# A Nanobody Against Shikimate Kinase

The site considered here, on shikimate kinase from Sporomusaceae, spans helices, strands and loops, with acidic and basic side chains lying among hydrophobic ones. A binder must cover the nonpolar surface while compensating polar groups for the water it displaces. All structures and binding effects described here are predicted by computation, and none has been measured.

Target sequence: MKNIVLIGMPGSGKSSIGAMVSEKLKTTFLDIDHYIEVKEQKKIPELFLSGEAYFRQIESNAVKELYRENSLVIATGGGIVTRPENMVLLRETGIIFYIERPLPMILASSDLTTRPLLAEDNNKIYTLHQERKHLYENYCHFRIPNHGILEKAAEQIVTIIKESQ

Starting nanobody: DVQLVESGGGLVQAGGSLRLSCAASGFDFSYYIMYWGRQAPGKGREWVSFILGKAGTTAYASSVKGRFTISRDNAKNTLYLQMNNLKPEDTALYYCAKNWYDLGGKFLLSWGQGTQVTVSS

Here is the predicted structure of the unmutated complex.
């Protein structure tokens, strides 16, 4: 089975949905940010103290380590799309799902304090979305709405995967 | 329920070797990322190594890379850590763990009880 790769804004529900998809498909779920934190023995905000470019290189290295796996459900960080080489590798071995959650819902229900680009000003999410929306749209194979019912989004992904077999 | 039981620890002289085992039950072992961690006296727990499920991609902390080898036997539901060229600073309680995620997507670990490794100079 190809990898199942979830992209989208911070707080779009990628990890929650990814965990549900992996349970339904009986396969491994991995969040790249948590993979990085274990490997580096540091939290994402701590890695950003050395600069965003430093973190993005670590993130790209993680993609190079993981993309050759198969049958993984992979939740990615919101900025993974900003380096095209990440998406070339992830698309080579996986199917890309863009998890779309309305920004007002992300602000109302998400803890963004652990997201370095949003921690001091949650309203920067609108600027971040404006900068990234086209990347998510251009790189994905499928768009999956998340209006708060996580199971519904997970079932759509599972249905698409089973129908593409 | 999830059970993780470590074994194979002991007292060894510097430069020696040990092989740790972790017997797993209560979950579908082959689908989970498996971890080794350790906690030295007076220090926090640190990550040592992990191994992905079926394809077996591995990673190591820099302090053990080249000396320690993680492996798994999915047919036996067993995780291993081969430790070579042991140093006194490797003295610690060694734990295996599996990952899981709660409904909010928060990364969580289920840990075993640990097995003691003591490296004398």

Residues are numbered sequentially along each chain, not by an antibody scheme. Each variant is made from the running best and compared with it.

## Y31R

The binder's Tyr31, in CDR1, rests against target Lys26 and Thr27, and its backbone hydrogen-bonds to Thr28. The bottom line on Y31R is greatly improved predicted binding, and the variant becomes the running best.

Arginine keeps the Lys26 and Thr28 contacts, forms a salt bridge with target Glu23, and hydrogen-bonds to the backbone of Ser22 and Thr27. Its guanidinium group probably suits this junction of helix and loop because it can serve a carboxylate and backbone carbonyls together.

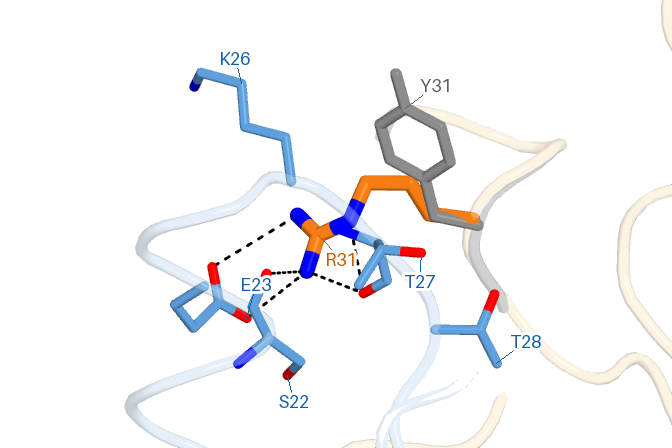
Y31R beside target Ser22, Glu23 and Lys26 to Thr28, with the old side chain gray, the new one orange and target residues blue. Throughout, dashed lines are the polar contacts of just the one model drawn; the discussion ignores those that don't recur across predictions.

## G56N and T57K

In CDR2, Gly56 grazes target Glu69, while Thr57 hydrogen-bonds to Glu69 and the backbone of Glu65. Swap in G56N and T57K, and the nanobody ends up a weaker binder in the prediction.

Asn56 remains marginal. Lys57 still reaches Glu65 but loses the hydrogen bonds to Glu69, a plausible cost, although this variant cannot separate the two changes.

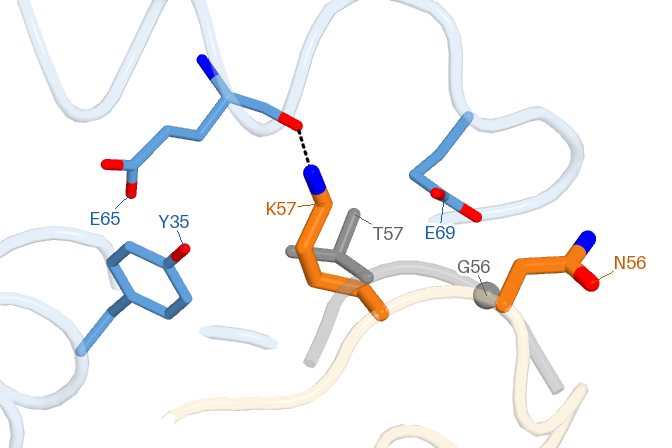
G56N and T57K near target Tyr35, Glu65 and Glu69.

## R31K

The binder's Arg31 engages both target Glu23 and the backbone of Ser22 and Thr27. Should R31K be adopted, the target is expected to be held far more weakly.

Lysine preserves the salt bridge but not the side-chain hydrogen bonds to the target backbone. Positive charge alone therefore seems insufficient: an ammonium group lacks arginine's broad, planar array of donors.

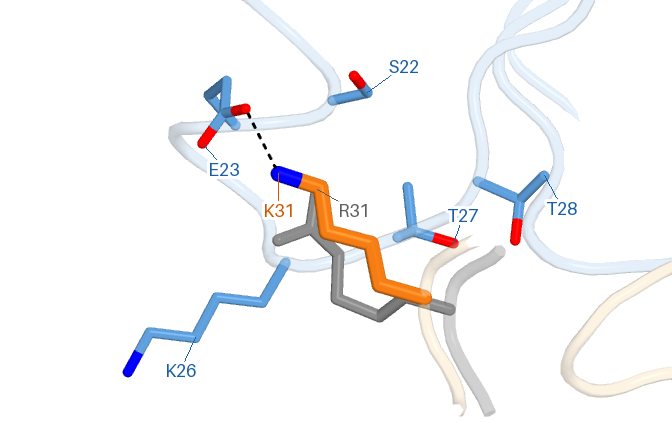
R31K with target Ser22, Glu23 and Lys26 to Thr28.

## Y101K and F107N

In CDR3, Tyr101 lies against target Ala19 and Phe29 and hydrogen-bonds to the Asp31 backbone, while Phe107 meets target His34. The net result of Y101K with F107N is poorer predicted binding.

Neither new residue holds a steady contact, and hydrogen bonds from binder Arg31 to target Ser22 and from binder Gly104 to target Ser16 disappear. Lost aromatic packing is a likely cause, with each ring's share unresolved.

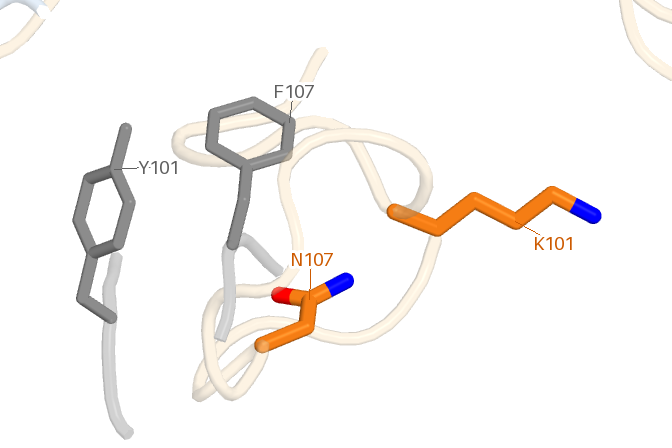
Y101K and F107N, with the old binder laid onto the new pose.

## R31K and T57R

Binder Arg31 pairs with target Glu23, and binder Thr57 bonds to target Glu65 and Glu69. With R31K and T57R swapped in, the modelled binder ends up far weaker.

No reliable pose emerges, so the new contacts are unknown. R31K is already costly alone, which leaves the effect of T57R uncertain.

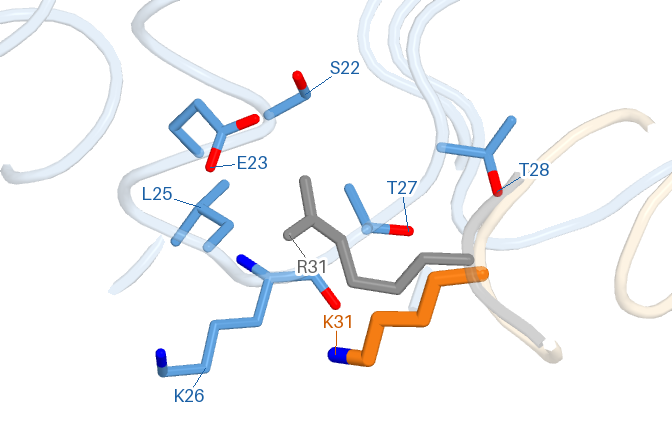
R31K, with the variant laid onto the earlier design's pose, near target Ser22, Glu23 and Leu25 to Thr28.

## Y32N

Tyr32 of CDR1 only brushes target Glu23 and Thr28. Should Y32N be adopted, the prediction is a weaker hold on the target.

Asn32 makes no lasting contact, and binder Leu52 loses its packing against target Leu72. The ring may help support the binding loops, but its direct contacts explain little.

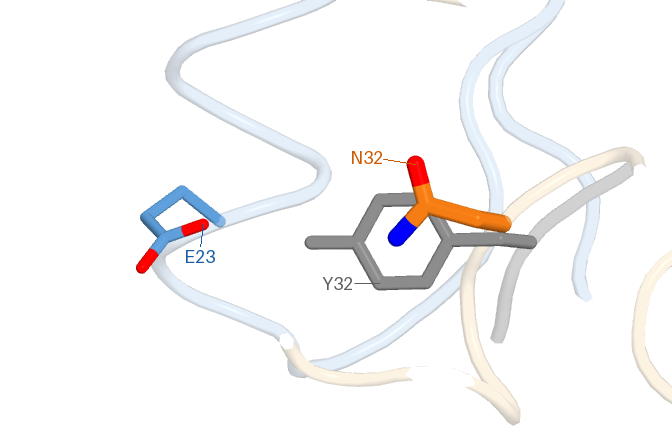
Y32N beside target Glu23.

## L52V

Leu52 of CDR2 sits against target Leu30, Glu69 and Leu72. The bottom line on L52V is improved computed binding, and Val52 joins Arg31 in the running best.

Valine keeps the same partners, and binder Thr57 gains packing against Glu69. The shorter, β-branched side chain may fit this largely hydrophobic patch while letting the neighboring loop settle closer.

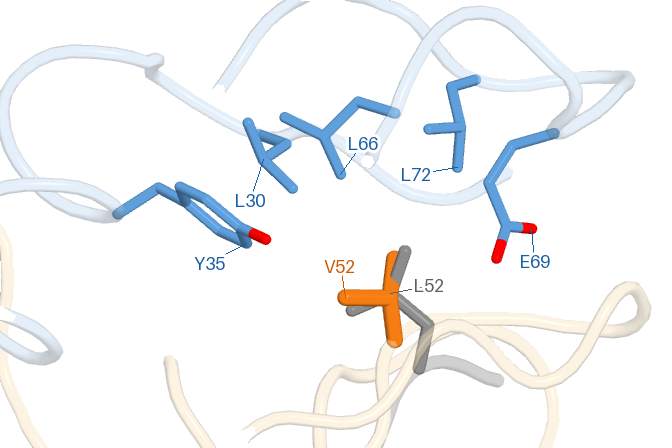
L52V among target Leu30, Tyr35, Leu66, Glu69 and Leu72.

## R31Y and F50W

Binder Arg31 holds its polar network around target Glu23, while Phe50 of CDR2 covers target Tyr35, Val38 and Lys39. Swap in R31Y and F50W, and a much weaker binder is predicted.

Tyr31 gives up the salt bridge and side-chain hydrogen bonds, and Trp50 retains only target Tyr35. Binder Val52 also parts from target Leu30 and Leu72. The earlier comparison at position 31 suggests that tyrosine accounts for much of the loss, and any penalty from tryptophan's bulk is not isolated.

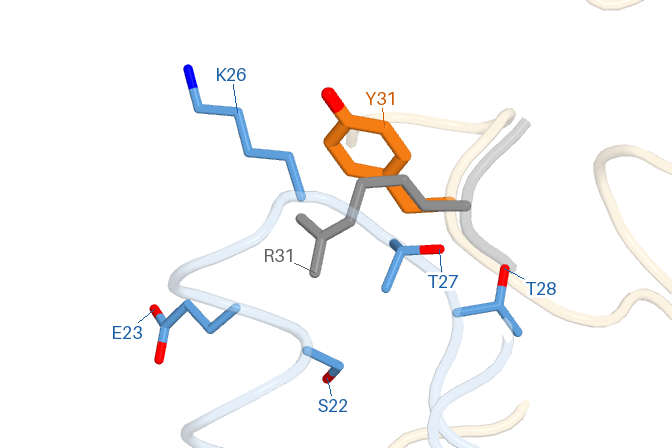
R31Y beside target Ser22, Glu23 and Lys26 to Thr28.

## T57K

Binder Thr57 bonds to target Glu69 through both side chain and backbone, and also to the Glu65 backbone. Should T57K be adopted alone, the target is expected to be held far more weakly.

Lys57 lies against both glutamates and keeps its backbone bond to Glu69, but the side-chain hydrogen bonds vanish and no salt bridge replaces them. This acidic patch apparently favors a short, well-placed hydroxyl over a flexible positive charge.

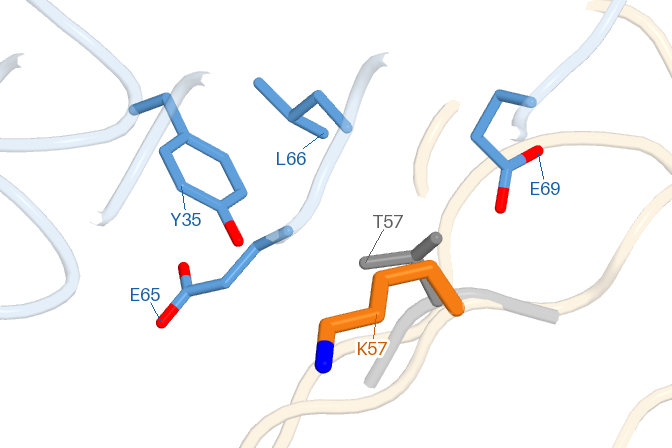
T57K near target Tyr35, Glu65, Leu66 and Glu69.

## Y101S

In the running best, Tyr101 contacts target Phe29, Asp31 and His34 and bonds to the Asp31 backbone. For Y101S, the predicted result is poorer binding.

Ser101 has no stable partner, and binder Phe107 loses touch with target Val38. Serine retains a hydroxyl but probably lacks the reach and surface that the ring supplies.

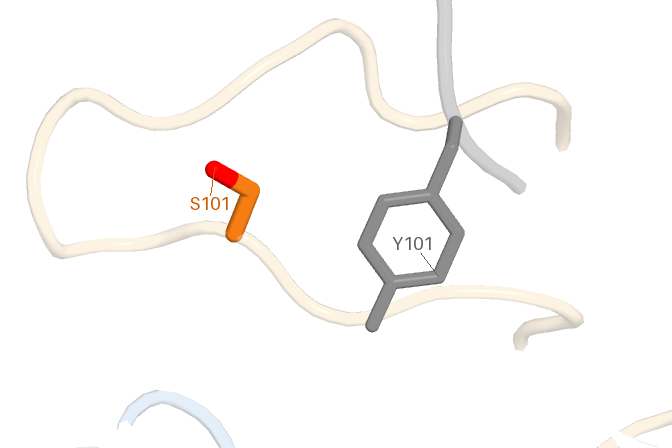
Y101S, with the old binder laid onto the new pose.

## R31S

Binder Arg31 links target Glu23 with the backbone of Ser22 and Thr27. Put in R31S, and the nanobody ends up binding far more weakly in the model.

Serine finds a hydrogen bond to the target's Lys26 backbone but offers no salt bridge, and binder Thr57 loses its bond to target Glu65. Together with lysine, this suggests that position 31 needs charge and hydrogen bonding in combination.

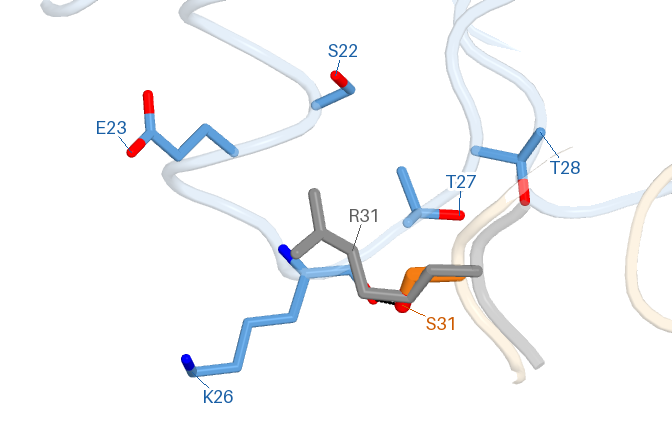
R31S with target Ser22, Glu23 and Lys26 to Thr28.

## G104H

Gly104 of CDR3 makes only glancing contact with target Ser16. Should G104H be adopted, the target is predicted to be held about as tightly, and the running best keeps glycine.

Histidine likewise just skims Ser16, while binder Val52 loses contact with target Glu69. The position seems peripheral enough to accept the ring without profiting from it.

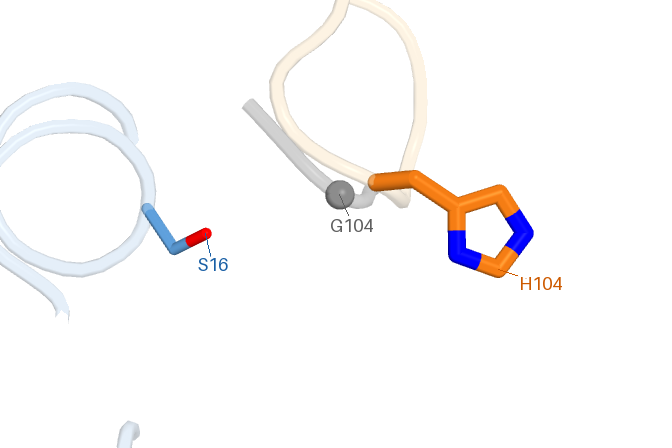
G104H beside target Ser16.

## S30R and Y32L

Ser30 and Tyr32 of CDR1 each lightly touch target Thr28. Swap in S30R and Y32L, and computed binding ends up much weaker.

Arg30 stays marginal and Leu32 has no steady contact. Binder Thr57 loses its bond to target Glu65, although framework Trp47 gains one to the target's Lys39 backbone. A supporting role for Tyr32 would fit, but these contacts neither explain so large a loss nor assign it to one change.

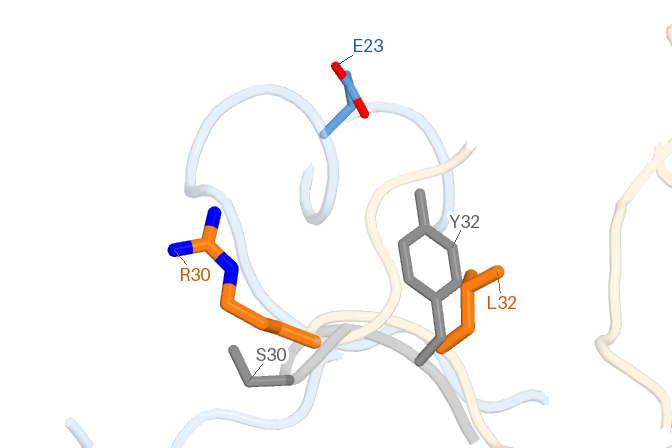
S30R and Y32L near target Glu23.

## Y101A

Binder Tyr101 spreads across target Phe29, Asp31 and His34. The bottom line on Y101A is poorer predicted binding.

Like serine, alanine makes no sustained contact, and binder Phe107 again leaves target Val38. Since small polar and nonpolar replacements fare alike, the missing aromatic side chain is the likely cause.

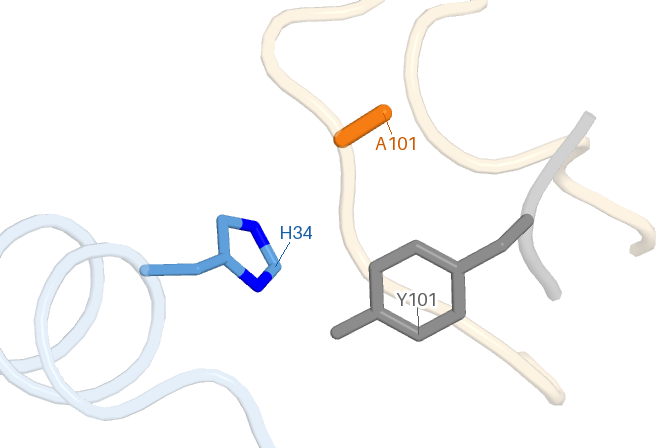
Y101A near target His34, with the old binder laid onto the new pose.

## N99E and D102M

In CDR3, Asn99 scarcely reaches target Phe29, and Asp102 has no regular partner on the target. Swap in N99E and D102M, and the nanobody ends up a stronger predicted binder, so both changes enter the running best.

Glu99 hydrogen-bonds to target His34, while Met102 makes no steady contact. Binder Tyr101 gains packing with target Ser15 and Ala19, and binder Phe107 trades target Val38 for Phe29. Glutamate's longer reach and a resettled loop may both contribute, but neither change can be credited alone.

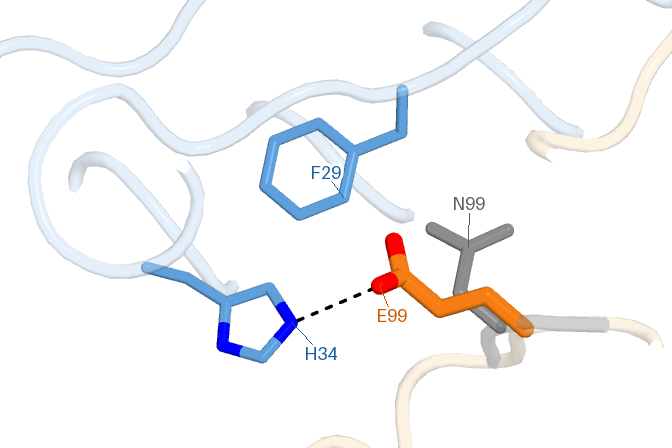
N99E with target Phe29 and His34.

## Y35I

The binder's own Tyr35, in CDR1, lies at the fringe of target His34 and Val38. Should Y35I be adopted, the modelled hold on the target becomes far weaker.

Ile35 has no persistent target contact. So little lost contact does not explain the result, and the tyrosine may instead brace neighboring binder side chains.

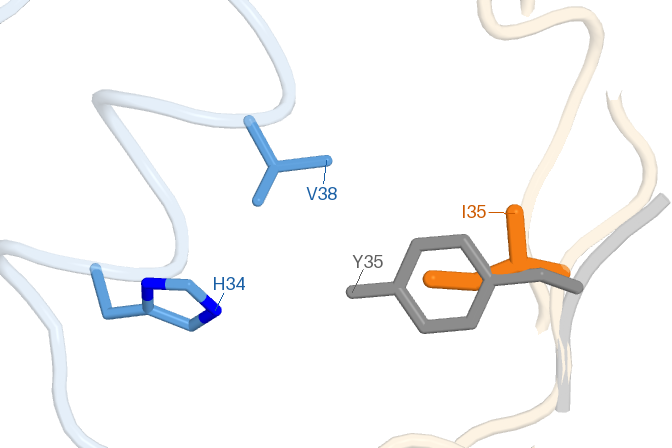
The binder's Y35I near target His34 and Val38.

## R31D and F107Y

Binder Arg31 pairs with target Glu23, and binder Phe107 rests on target Phe29, Asp31 and His34. The net result of R31D with F107Y is far poorer predicted binding.

The complex cannot be placed with confidence. Aspartate would plausibly repel Glu23, but the effect of the added hydroxyl at position 107 cannot be judged separately.

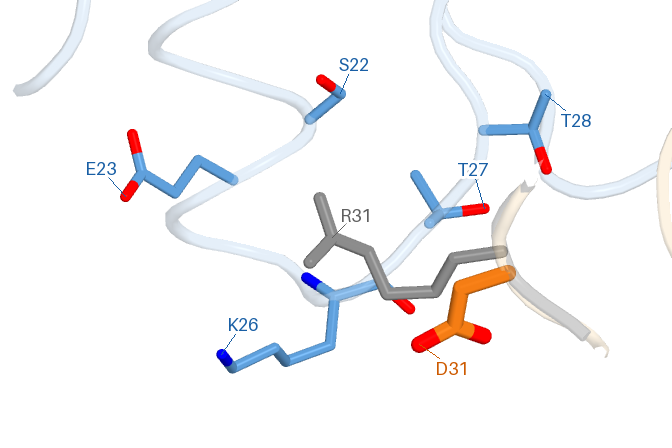
R31D with target Ser22, Glu23 and Lys26 to Thr28.

## What this target wants from a binder

The best design overall carries Y31R, L52V, N99E and D102M. It is predicted to bind far better than the start, with a confidently modelled interface.

Final sequence: DVQLVESGGGLVQAGGSLRLSCAASGFDFSRYIMYWGRQAPGKGREWVSFIVGKAGTTAYASSVKGRFTISRDNAKNTLYLQMNNLKPEDTALYYCAKEWYMLGGKFLLSWGQGTQVTVSS

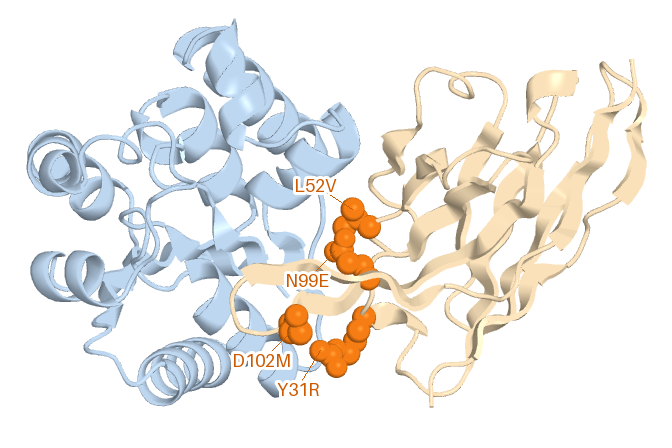
The final complex, with the target pale blue, the binder pale orange and side chains that differ from the start as orange spheres.

The predictions favor two precise polar anchors on the binder. Arginine at 31 joins a salt bridge with target Glu23 to backbone hydrogen bonding, and threonine at 57 presents a hydroxyl to target Glu69 and the Glu65 backbone.

Between these anchors, they favor compact valine at 52 against target Leu30 and Leu72. Binder Ile33, Trp47 and Phe50 supply further packing, though none is varied alone. In CDR3, they favor tyrosine at 101 and the Glu99 and Met102 pair, with Glu99 bonding to target His34. Binder Phe107 lies against that same histidine, but its individual worth is untested.

The predictions argue against lysine as a stand-in at 31 or 57, against tyrosine, serine and probably aspartate at 31, and against small residues at 101. They also favor keeping the binder's Tyr32 and Tyr35, whose replacement is costly even though they make little contact with the target.